The target was acyl carrier protein from Actinomycetes: MTTTTVLDELRSMLVQVLDQYGLDDVEITRETSFHDDLGLESIDLVTLGSLLVEHYGEHVNLAAFLAELDIDRVIALTVGDLVDFVIARVA

The starting nanobody, numbered sequentially along its chain, was: QLQLVESGGGLVQAGGSLRLSCTASGSTDSMGWFRQGPGKEREFVASINWDDGRTYYVDSVKGRFTISRDNAKNTLYLQMNSLKSEDTAVYYCAALEWTPDYIGIHWGKGTRVTVSS

Folding the sequences together gives this model.
């Protein structure tokens, strides 16, 4: 599984989640920040988590991943970090 | 509603020291200090895990700044020593609130630190 493939898949999931809030035209790259660019507090984490499980399986646990992060890591979190997390769980 | 109350900012000469405080009205998972200098973007300064006390610092403040906590008072501290003009900024306390379906980041109003040469 390539990083480009996972990025494309995550982009599609994020567009679904962001479409609910009128933010579906935001450019999403590895460097896109969840906090600063996407508004992490506005993302439906339950829906995103469900999409990840449906696509990659139950071992891709978004809530568990986020619960380990301190505030500096949460604020610095990028889409690329999520790509890497997914790859580490499915590889 | 989690509230953060900051204090301790002020004017200080280069080489001097200040201690910032931030009191949280409830439980947090992680807290930190961020700063925004004139004409600059907000940058990370230091963070602390509220349970185990592990800390992280941006390289430019290592050895000069010390983050600490008092769990009984829900209070975060930043001891700033050997201050430089580059440390001039508004310092913000921030706290992470985690629930199974929500991540919240709460910000204080900021306290200004001015380091004169």
């Amino acid at each position: 599984m390539t990083t480009t493939t996972v990025l494309d898949e995550l982009r599609s999931m994020l567009v679904q989640v962001l479409d609910q809030y009128g933010l579906d035209d935001v450019e999403i790259t590895r460097e896109t920040s969840f906090h600063d660019d996407l508004g992490l507090e506005s993302i439906d984490l339950v829906t995103l988590g469900s999409l990840l499980v449906e696509h990659y399986g139950e071992h891709v646990n978004l809530a568990a991943f986020l619960a380990e992060l301190d505030i500096d890591r949460v604020i610095a979190l990028t889409v690329g970090d999520l790509v890497d997390f997914v790859i580490a769980r499915v590889a | 509603q989690l509230q953060l109350v900051e204090s301790g900012g002020g004017l200080v000469q280069a080489g001097g020291s200040l201690r910032l405080s931030c009191t949280a009205s409830g439980s947090t998972d992680s807290m930190g200090w961020f700063r925004q200098g004139p004409g600059k973007e907000r940058e990370f300064v230091a963070s602390i895990n509220w349970d185990d006390g592990r800390t992280y610092y941006v390289d430019s403040v290592k050895g000069r700044f010390t983050i600490s906590r008092d769990n009984a008072k829900n209070t975060l501290y930043l001891q700033m020593n050997s201050l430089k003009s580059e440390d001039t900024a508004v310092y913000y306390c921030a706290a992470l609130e985690w629930t199974p379906d929500y991540i919240g980041i709460h910000w204080g109003k900021g306290t200004r630190v001015t380091v004169s040469s």

All structures and effects on binding described here were computed, and are plausible predictions rather than measurements.

## Variant 1

The binder was changed by R54K and W98I, and predicted binding was enhanced. R54 had formed a salt bridge with target D70 and a hydrogen bond to the E68 backbone, whereas lysine found no lasting partner. I98 covered target A63, L66 and A67, as tryptophan had. These contacts did not explain the gain. The variant became the template, the design on which edits were made until a better one replaced it.

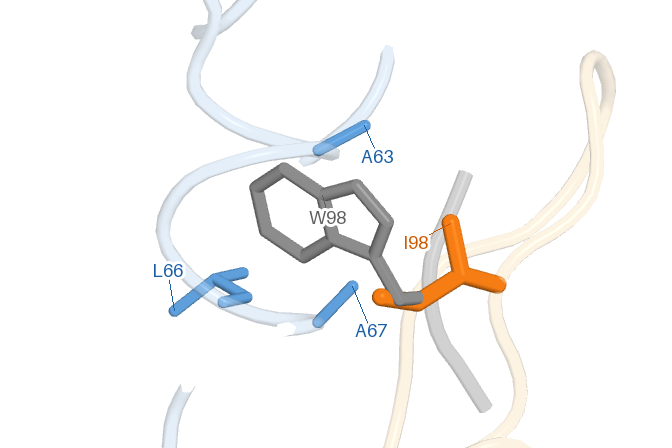
W98I beside target A63, L66 and A67, with the old side chain overlaid in gray, the new one orange and target residues blue. In every panel, a dashed line is a polar contact in that particular model; the text follows the consensus of the predictions, so the two can differ.

## Variant 2

With D29F and Y56K, modelled binding improved. F29 rested against target A67, which aspartate had only grazed. K56 kept tyrosine's contact with target D70 and added salt bridges to D70 and D72. Both edits plausibly helped, one matching a nonpolar spot and the other an acidic pair, and both entered the template.

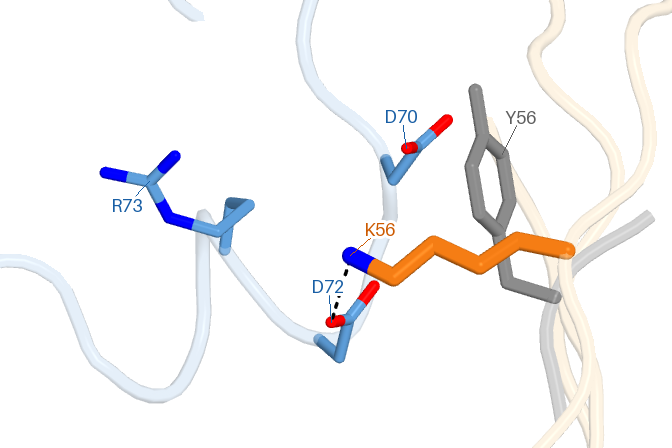
Y56K beside target D70, D72 and R73.

## Variant 3

The K54R and I98W variant was predicted to bind far more loosely than the template. R54 regained its salt bridge to target D70, and W98 met target A63 and A67 as isoleucine had. Neighboring contacts shifted, but none clearly accounted for so large a loss. The template stayed unchanged.

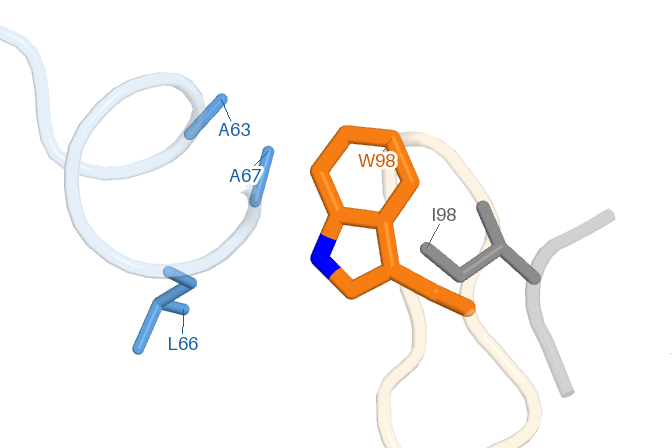
I98W, with the old binder overlaid, beside target A63, L66 and A67.

## Variant 4

Against the target, the T28V, K56Y and D101F form performed worse than the template in prediction. Position 28 still had no stable contact, and F101 only skimmed target S42 and V46. Neutral Y56 gave up the salt bridges to target D70 and D72, the likeliest cost.

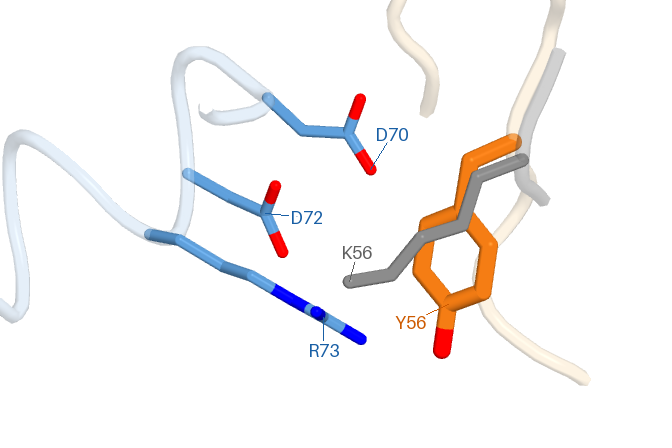
K56Y beside target D70, D72 and R73.

## Variant 5

The binder received S47Y and D101W, and a large predicted impairment followed. S47 had lain at the edge of target D70, I71 and D72, and D101 had brushed target V46. The variant could not be placed reliably, so crowding by the larger rings remained a conjecture.

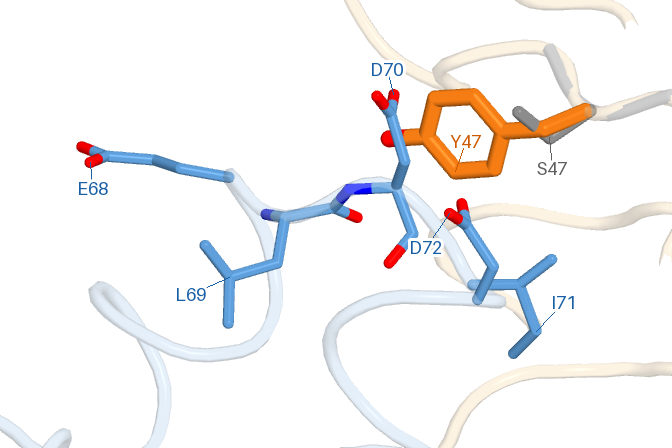
S47Y overlaid on the template's pose, beside target residues E68 to D72.

## Variant 6

Under N49L, L96I and I103L, computed binding worsened. L49 lost asparagine's hydrogen bonds to target D70 and the E68 backbone. I96 traded target L66 for I71, while L103 left target V46, reached L66 and V74, and made a backbone hydrogen bond with I43. The new contacts perhaps failed to repay the lost polar ones.

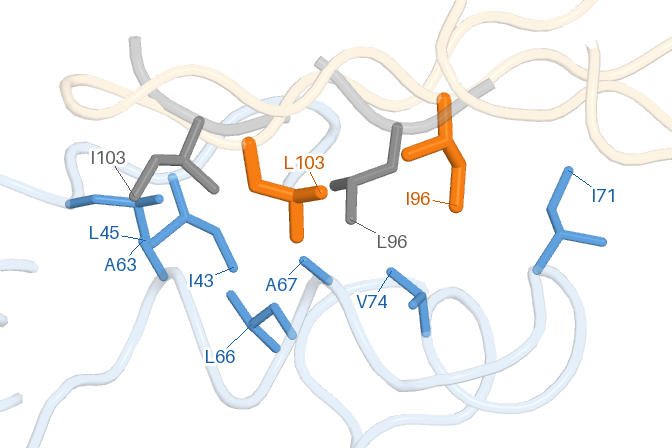
I103L and L96I among target I43, L45, L66, I71 and V74.

## Variant 7

For K56R with L96Y, the prediction was a much looser binder than the template. R56 preserved both salt bridges but brought its positive charge near target R73. Y96 added target I71 to leucine's contacts with L66 and V74. Charge repulsion or an awkward fit of the larger, more polar tyrosine could have been responsible.

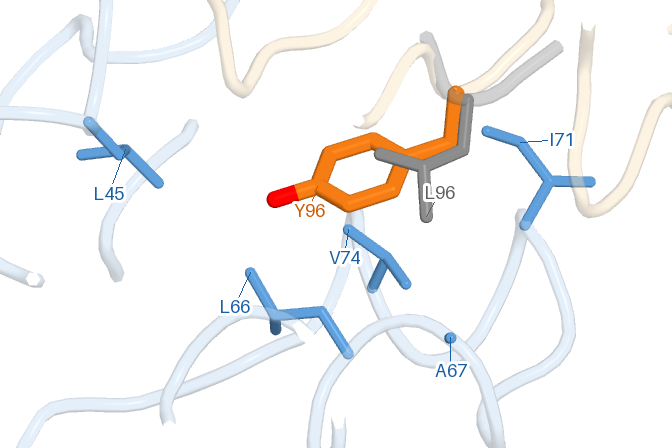
L96Y among target L45, L66, A67, I71 and V74.

## Variant 8

The S30V, A94Y and I105Y form was modelled as performing far worse than the template, with no dependable placement. S30 had hydrogen-bonded to the target's L69 backbone, which a valine side chain cannot do. A94 had grazed target I71, and I105 had lain against I71, V74 and I75, where two tyrosines may have lacked room.

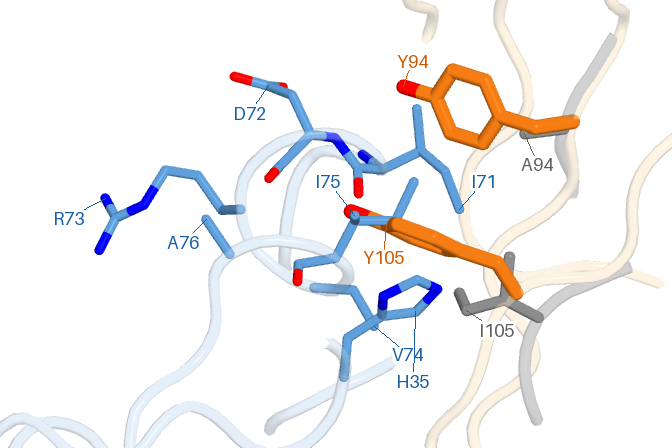
I105Y and A94Y overlaid on the template's pose, near target H35, I71, V74 and I75.

## Variant 9

The edits D51N, K56Y and L96A impaired predicted binding. Position 51 had no persistent partner in either form. Y56 touched target D70 without the salt bridges, and A96 met target I71 in place of L66 and V74. Lost charge pairing and reduced nonpolar burial were both plausible causes.

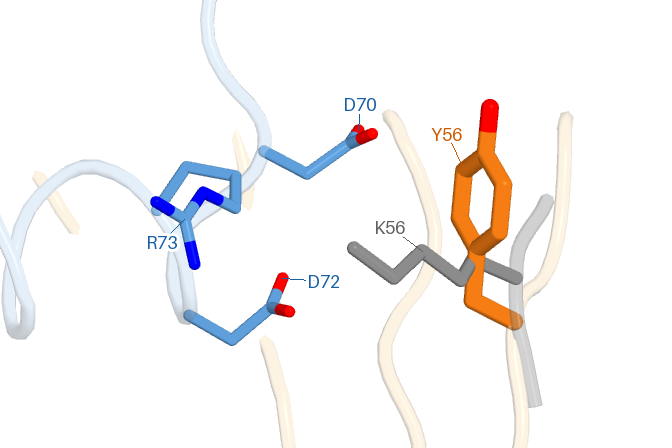
K56Y near target D70, D72 and R73.

## Variant 10

With A94Y and T99A, expected binding worsened sharply, and the binder's orientation became uncertain. T99 had made no regular contact, whereas A94 had sat just within reach of target I71. Suspicion therefore fell on tyrosine's bulk, although that edit was not tested alone.

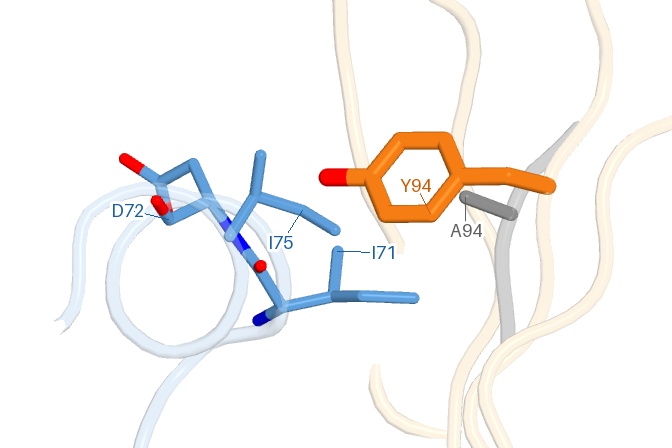
A94Y beside target I71, D72 and I75.

## Variant 11

The variant carrying K56Y and L96A was predicted to be looser than the template. Again Y56 forfeited the salt bridges, and A96 exchanged target L66 and V74 for I71. The resemblance to variant 9 suggested that D51N had mattered little there.

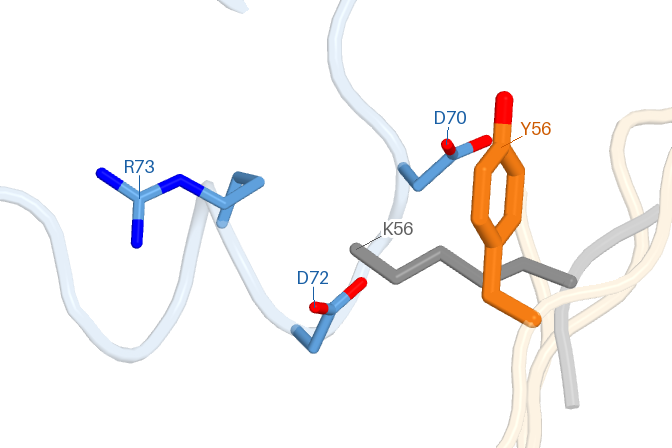
K56Y with target D70, D72 and R73.

## Variant 12

Against the target, the S30W and I105M form fared far worse than the template in prediction. S30 had fitted closely against target L69, D70 and I71, and I105 against I71, V74 and I75. Tryptophan may have been too large for that loop, but no trustworthy arrangement emerged to show it.

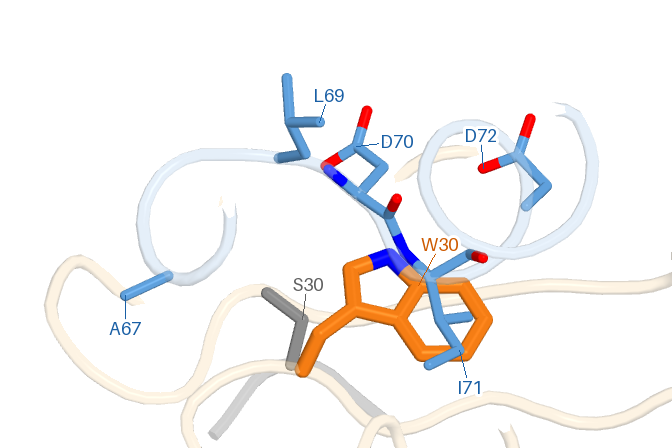
S30W overlaid on the template's pose, beside target A67, L69, D70 and I71.

## Variant 13

The binder was altered by S30H, T99S and I103N, and computed binding was greatly impaired. H30 hydrogen-bonded to the target backbone at A67 and L69 but left D70 and I71, while S99 merely brushed target V46. N103 kept isoleucine's neighbors, target L45 and V46, which probably suited a polar amide poorly.

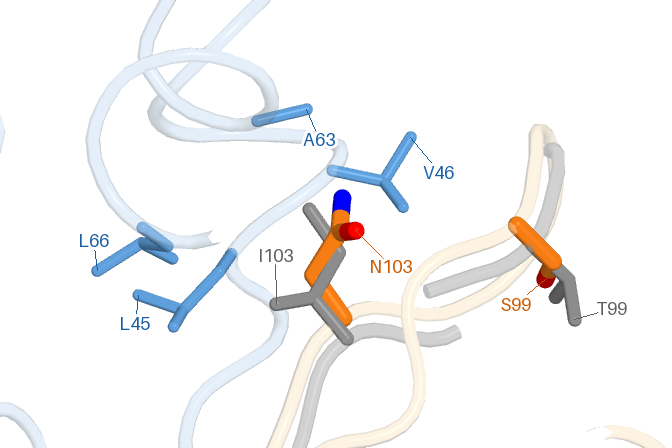
I103N and T99S near target L45, V46, A63 and L66.

## Variant 14

Following F29Y and G32D, modelled binding fell steeply, and the complex had no reliable geometry. F29 had leaned on target A67, and G32 had lightly touched target I71. Putting a carboxylate beside that nonpolar residue seemed the likelier problem, though tyrosine's hydroxyl could not be excluded.

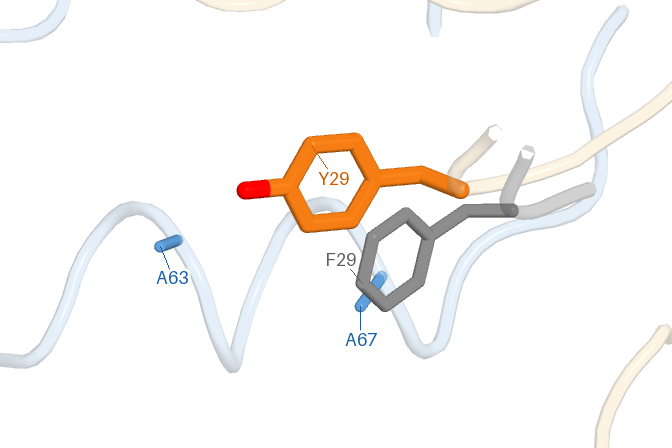
F29Y overlaid on the template's pose, beside target A63 and A67.

## Variant 15

For S47T with Y102M, the prediction was a looser binder than the template. T47 settled against target D70, whereas serine had skimmed D70, I71 and D72. M102 remained as marginal to target V46 as tyrosine had been. These small changes left the decline unexplained.

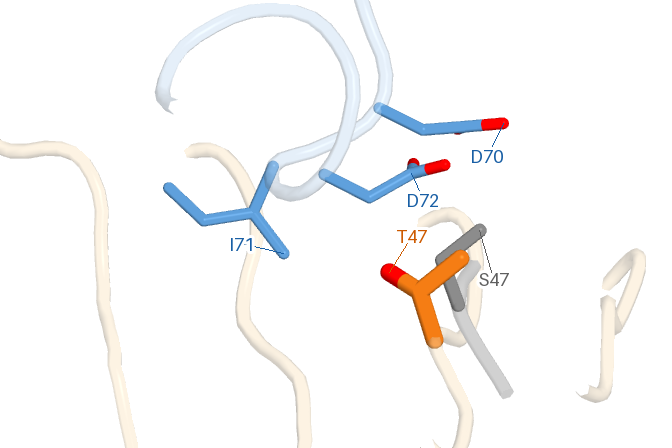
S47T beside target D70, I71 and D72.

## Variant 16

The F29I, S30N and I98K form was computed to perform far worse than the template. I29 retained target A67. N30 hydrogen-bonded to the target backbone at L66, A67 and L69 but no longer lay against D70 and I71, and K98 kept target A63 while losing A67. The extra bonds apparently could not offset lost packing and a charge on a nonpolar surface.

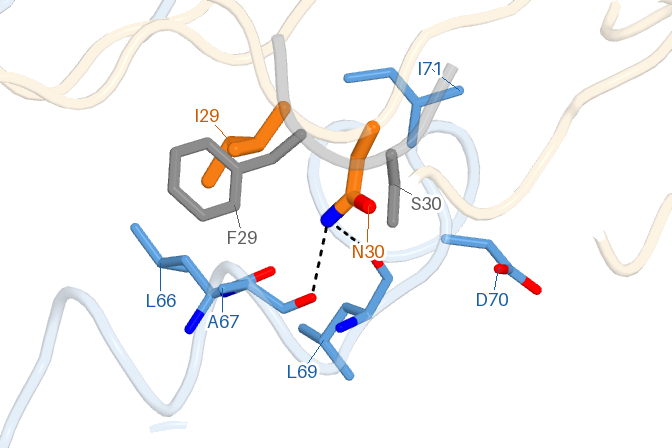
S30N and F29I beside target L66, A67, L69, D70 and I71.

## Variant 17

The binder took on I98L and I103F, and the predicted result was severe impairment. L98 only grazed target A63 and A67, where isoleucine had sat firmly. F103 reached target L66 and V74 and bonded to the I43 backbone, but binder S30 and F34 lost target I71. The ring may have nudged the binder out of register.

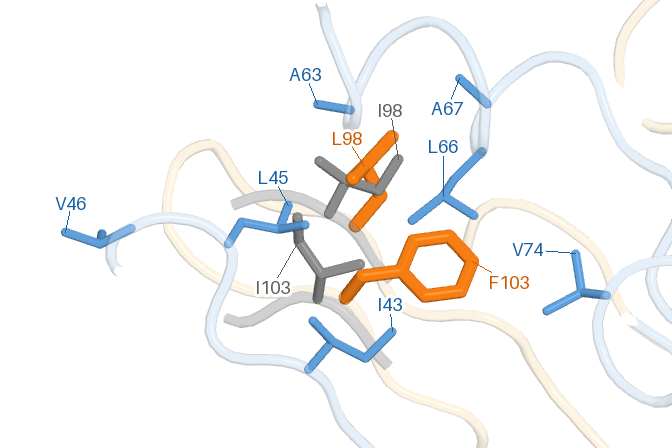
I103F and I98L among target I43, L45, A63, L66, A67 and V74.

## Variant 18

With K56N and I105W, predicted binding worsened greatly. W105 gained target L45 and a hydrogen bond to H35, but both it and binder S30 lost target I71. N56 surrendered the salt bridges to target D70 and D72. Either loss could have outweighed tryptophan's broader reach.

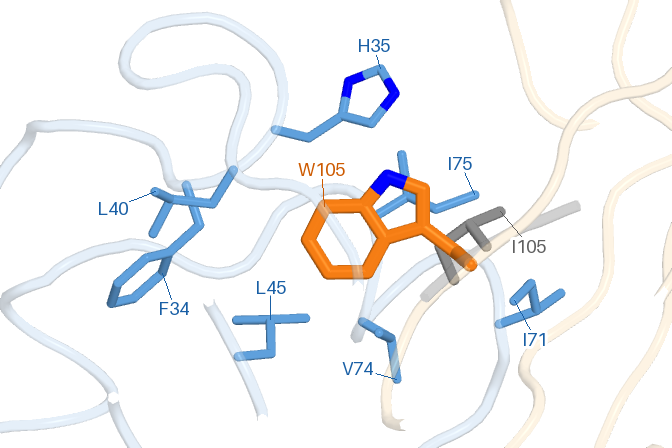
I105W among target H35, L45, I71, V74 and I75.

## Variant 19

The F29D, S30Q and I98W variant was predicted to bind more tightly than the template. D29 let go of target A67. Q30 preserved serine's contacts and added a hydrogen bond to the target's I71 backbone, while W98 spread across target L45, A63, L66 and A67. Elsewhere, binder R42 formed a salt bridge with target D36, and binder D101 a backbone hydrogen bond with target L45. Tryptophan reached further than in variant 3, suggesting that its value depended on the surrounding residues. All three edits were kept.

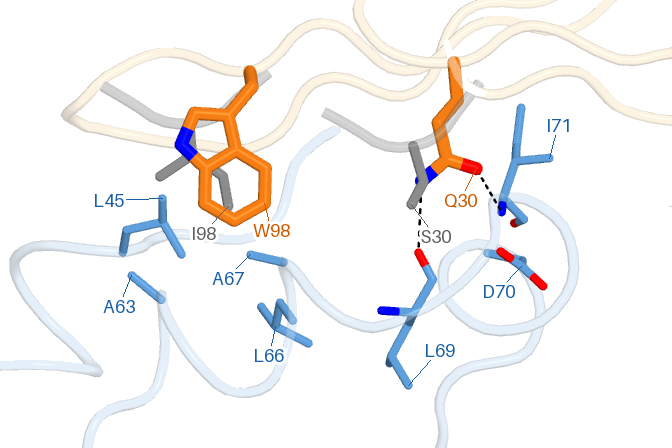
S30Q and I98W beside target L45, A63, L66, A67, L69, D70 and I71.

## What the predictions favored

Variant 19 was the best design overall, with a confidently modelled interface and far better predicted binding than the start. Its net edits were S30Q, R54K and Y56K, giving: QLQLVESGGGLVQAGGSLRLSCTASGSTDQMGWFRQGPGKEREFVASINWDDGKTKYVDSVKGRFTISRDNAKNTLYLQMNSLKSEDTAVYYCAALEWTPDYIGIHWGKGTRVTVSS

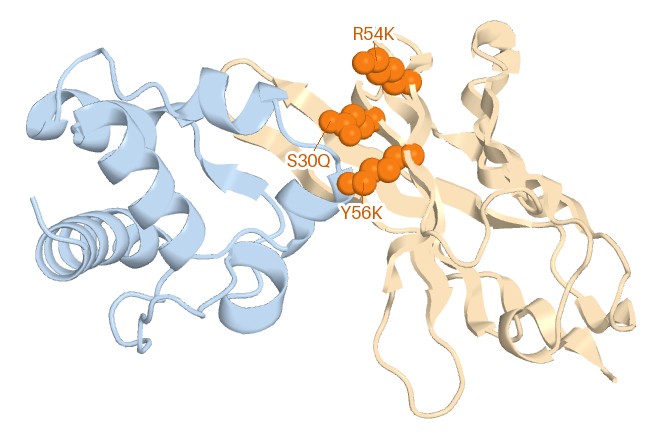
The final complex, with the target pale blue, the binder pale orange and side chains differing from the start as orange spheres.

The predictions favored a hydrophobic core bordered by well-placed polar groups. Binder L96, W98, I103 and I105 covered the target's helical residues L45, A63, L66, A67, I71, V74 and I75, supported by binder F34 and W107. The backbone at binder positions 101, 103 and 105 paired with target L45, I43 and E41. Lysine at binder position 56 suited target D70 and D72, and binder R42 complemented target D36. At position 30, the favored designs had glutamine or serine, which bonded to the target's backbone while staying against D70 and I71.

Disfavored designs had neutral residues or arginine at 56, bulky rings at 47 or 94, charge at 32 or 98, or replacements for L96, I103 or I105. Because these edits always came with others, each remained a suspect rather than a proven cause. Above all, the predictions argued against adding hydrogen bonds or bulk at the expense of existing packing and charge pairing.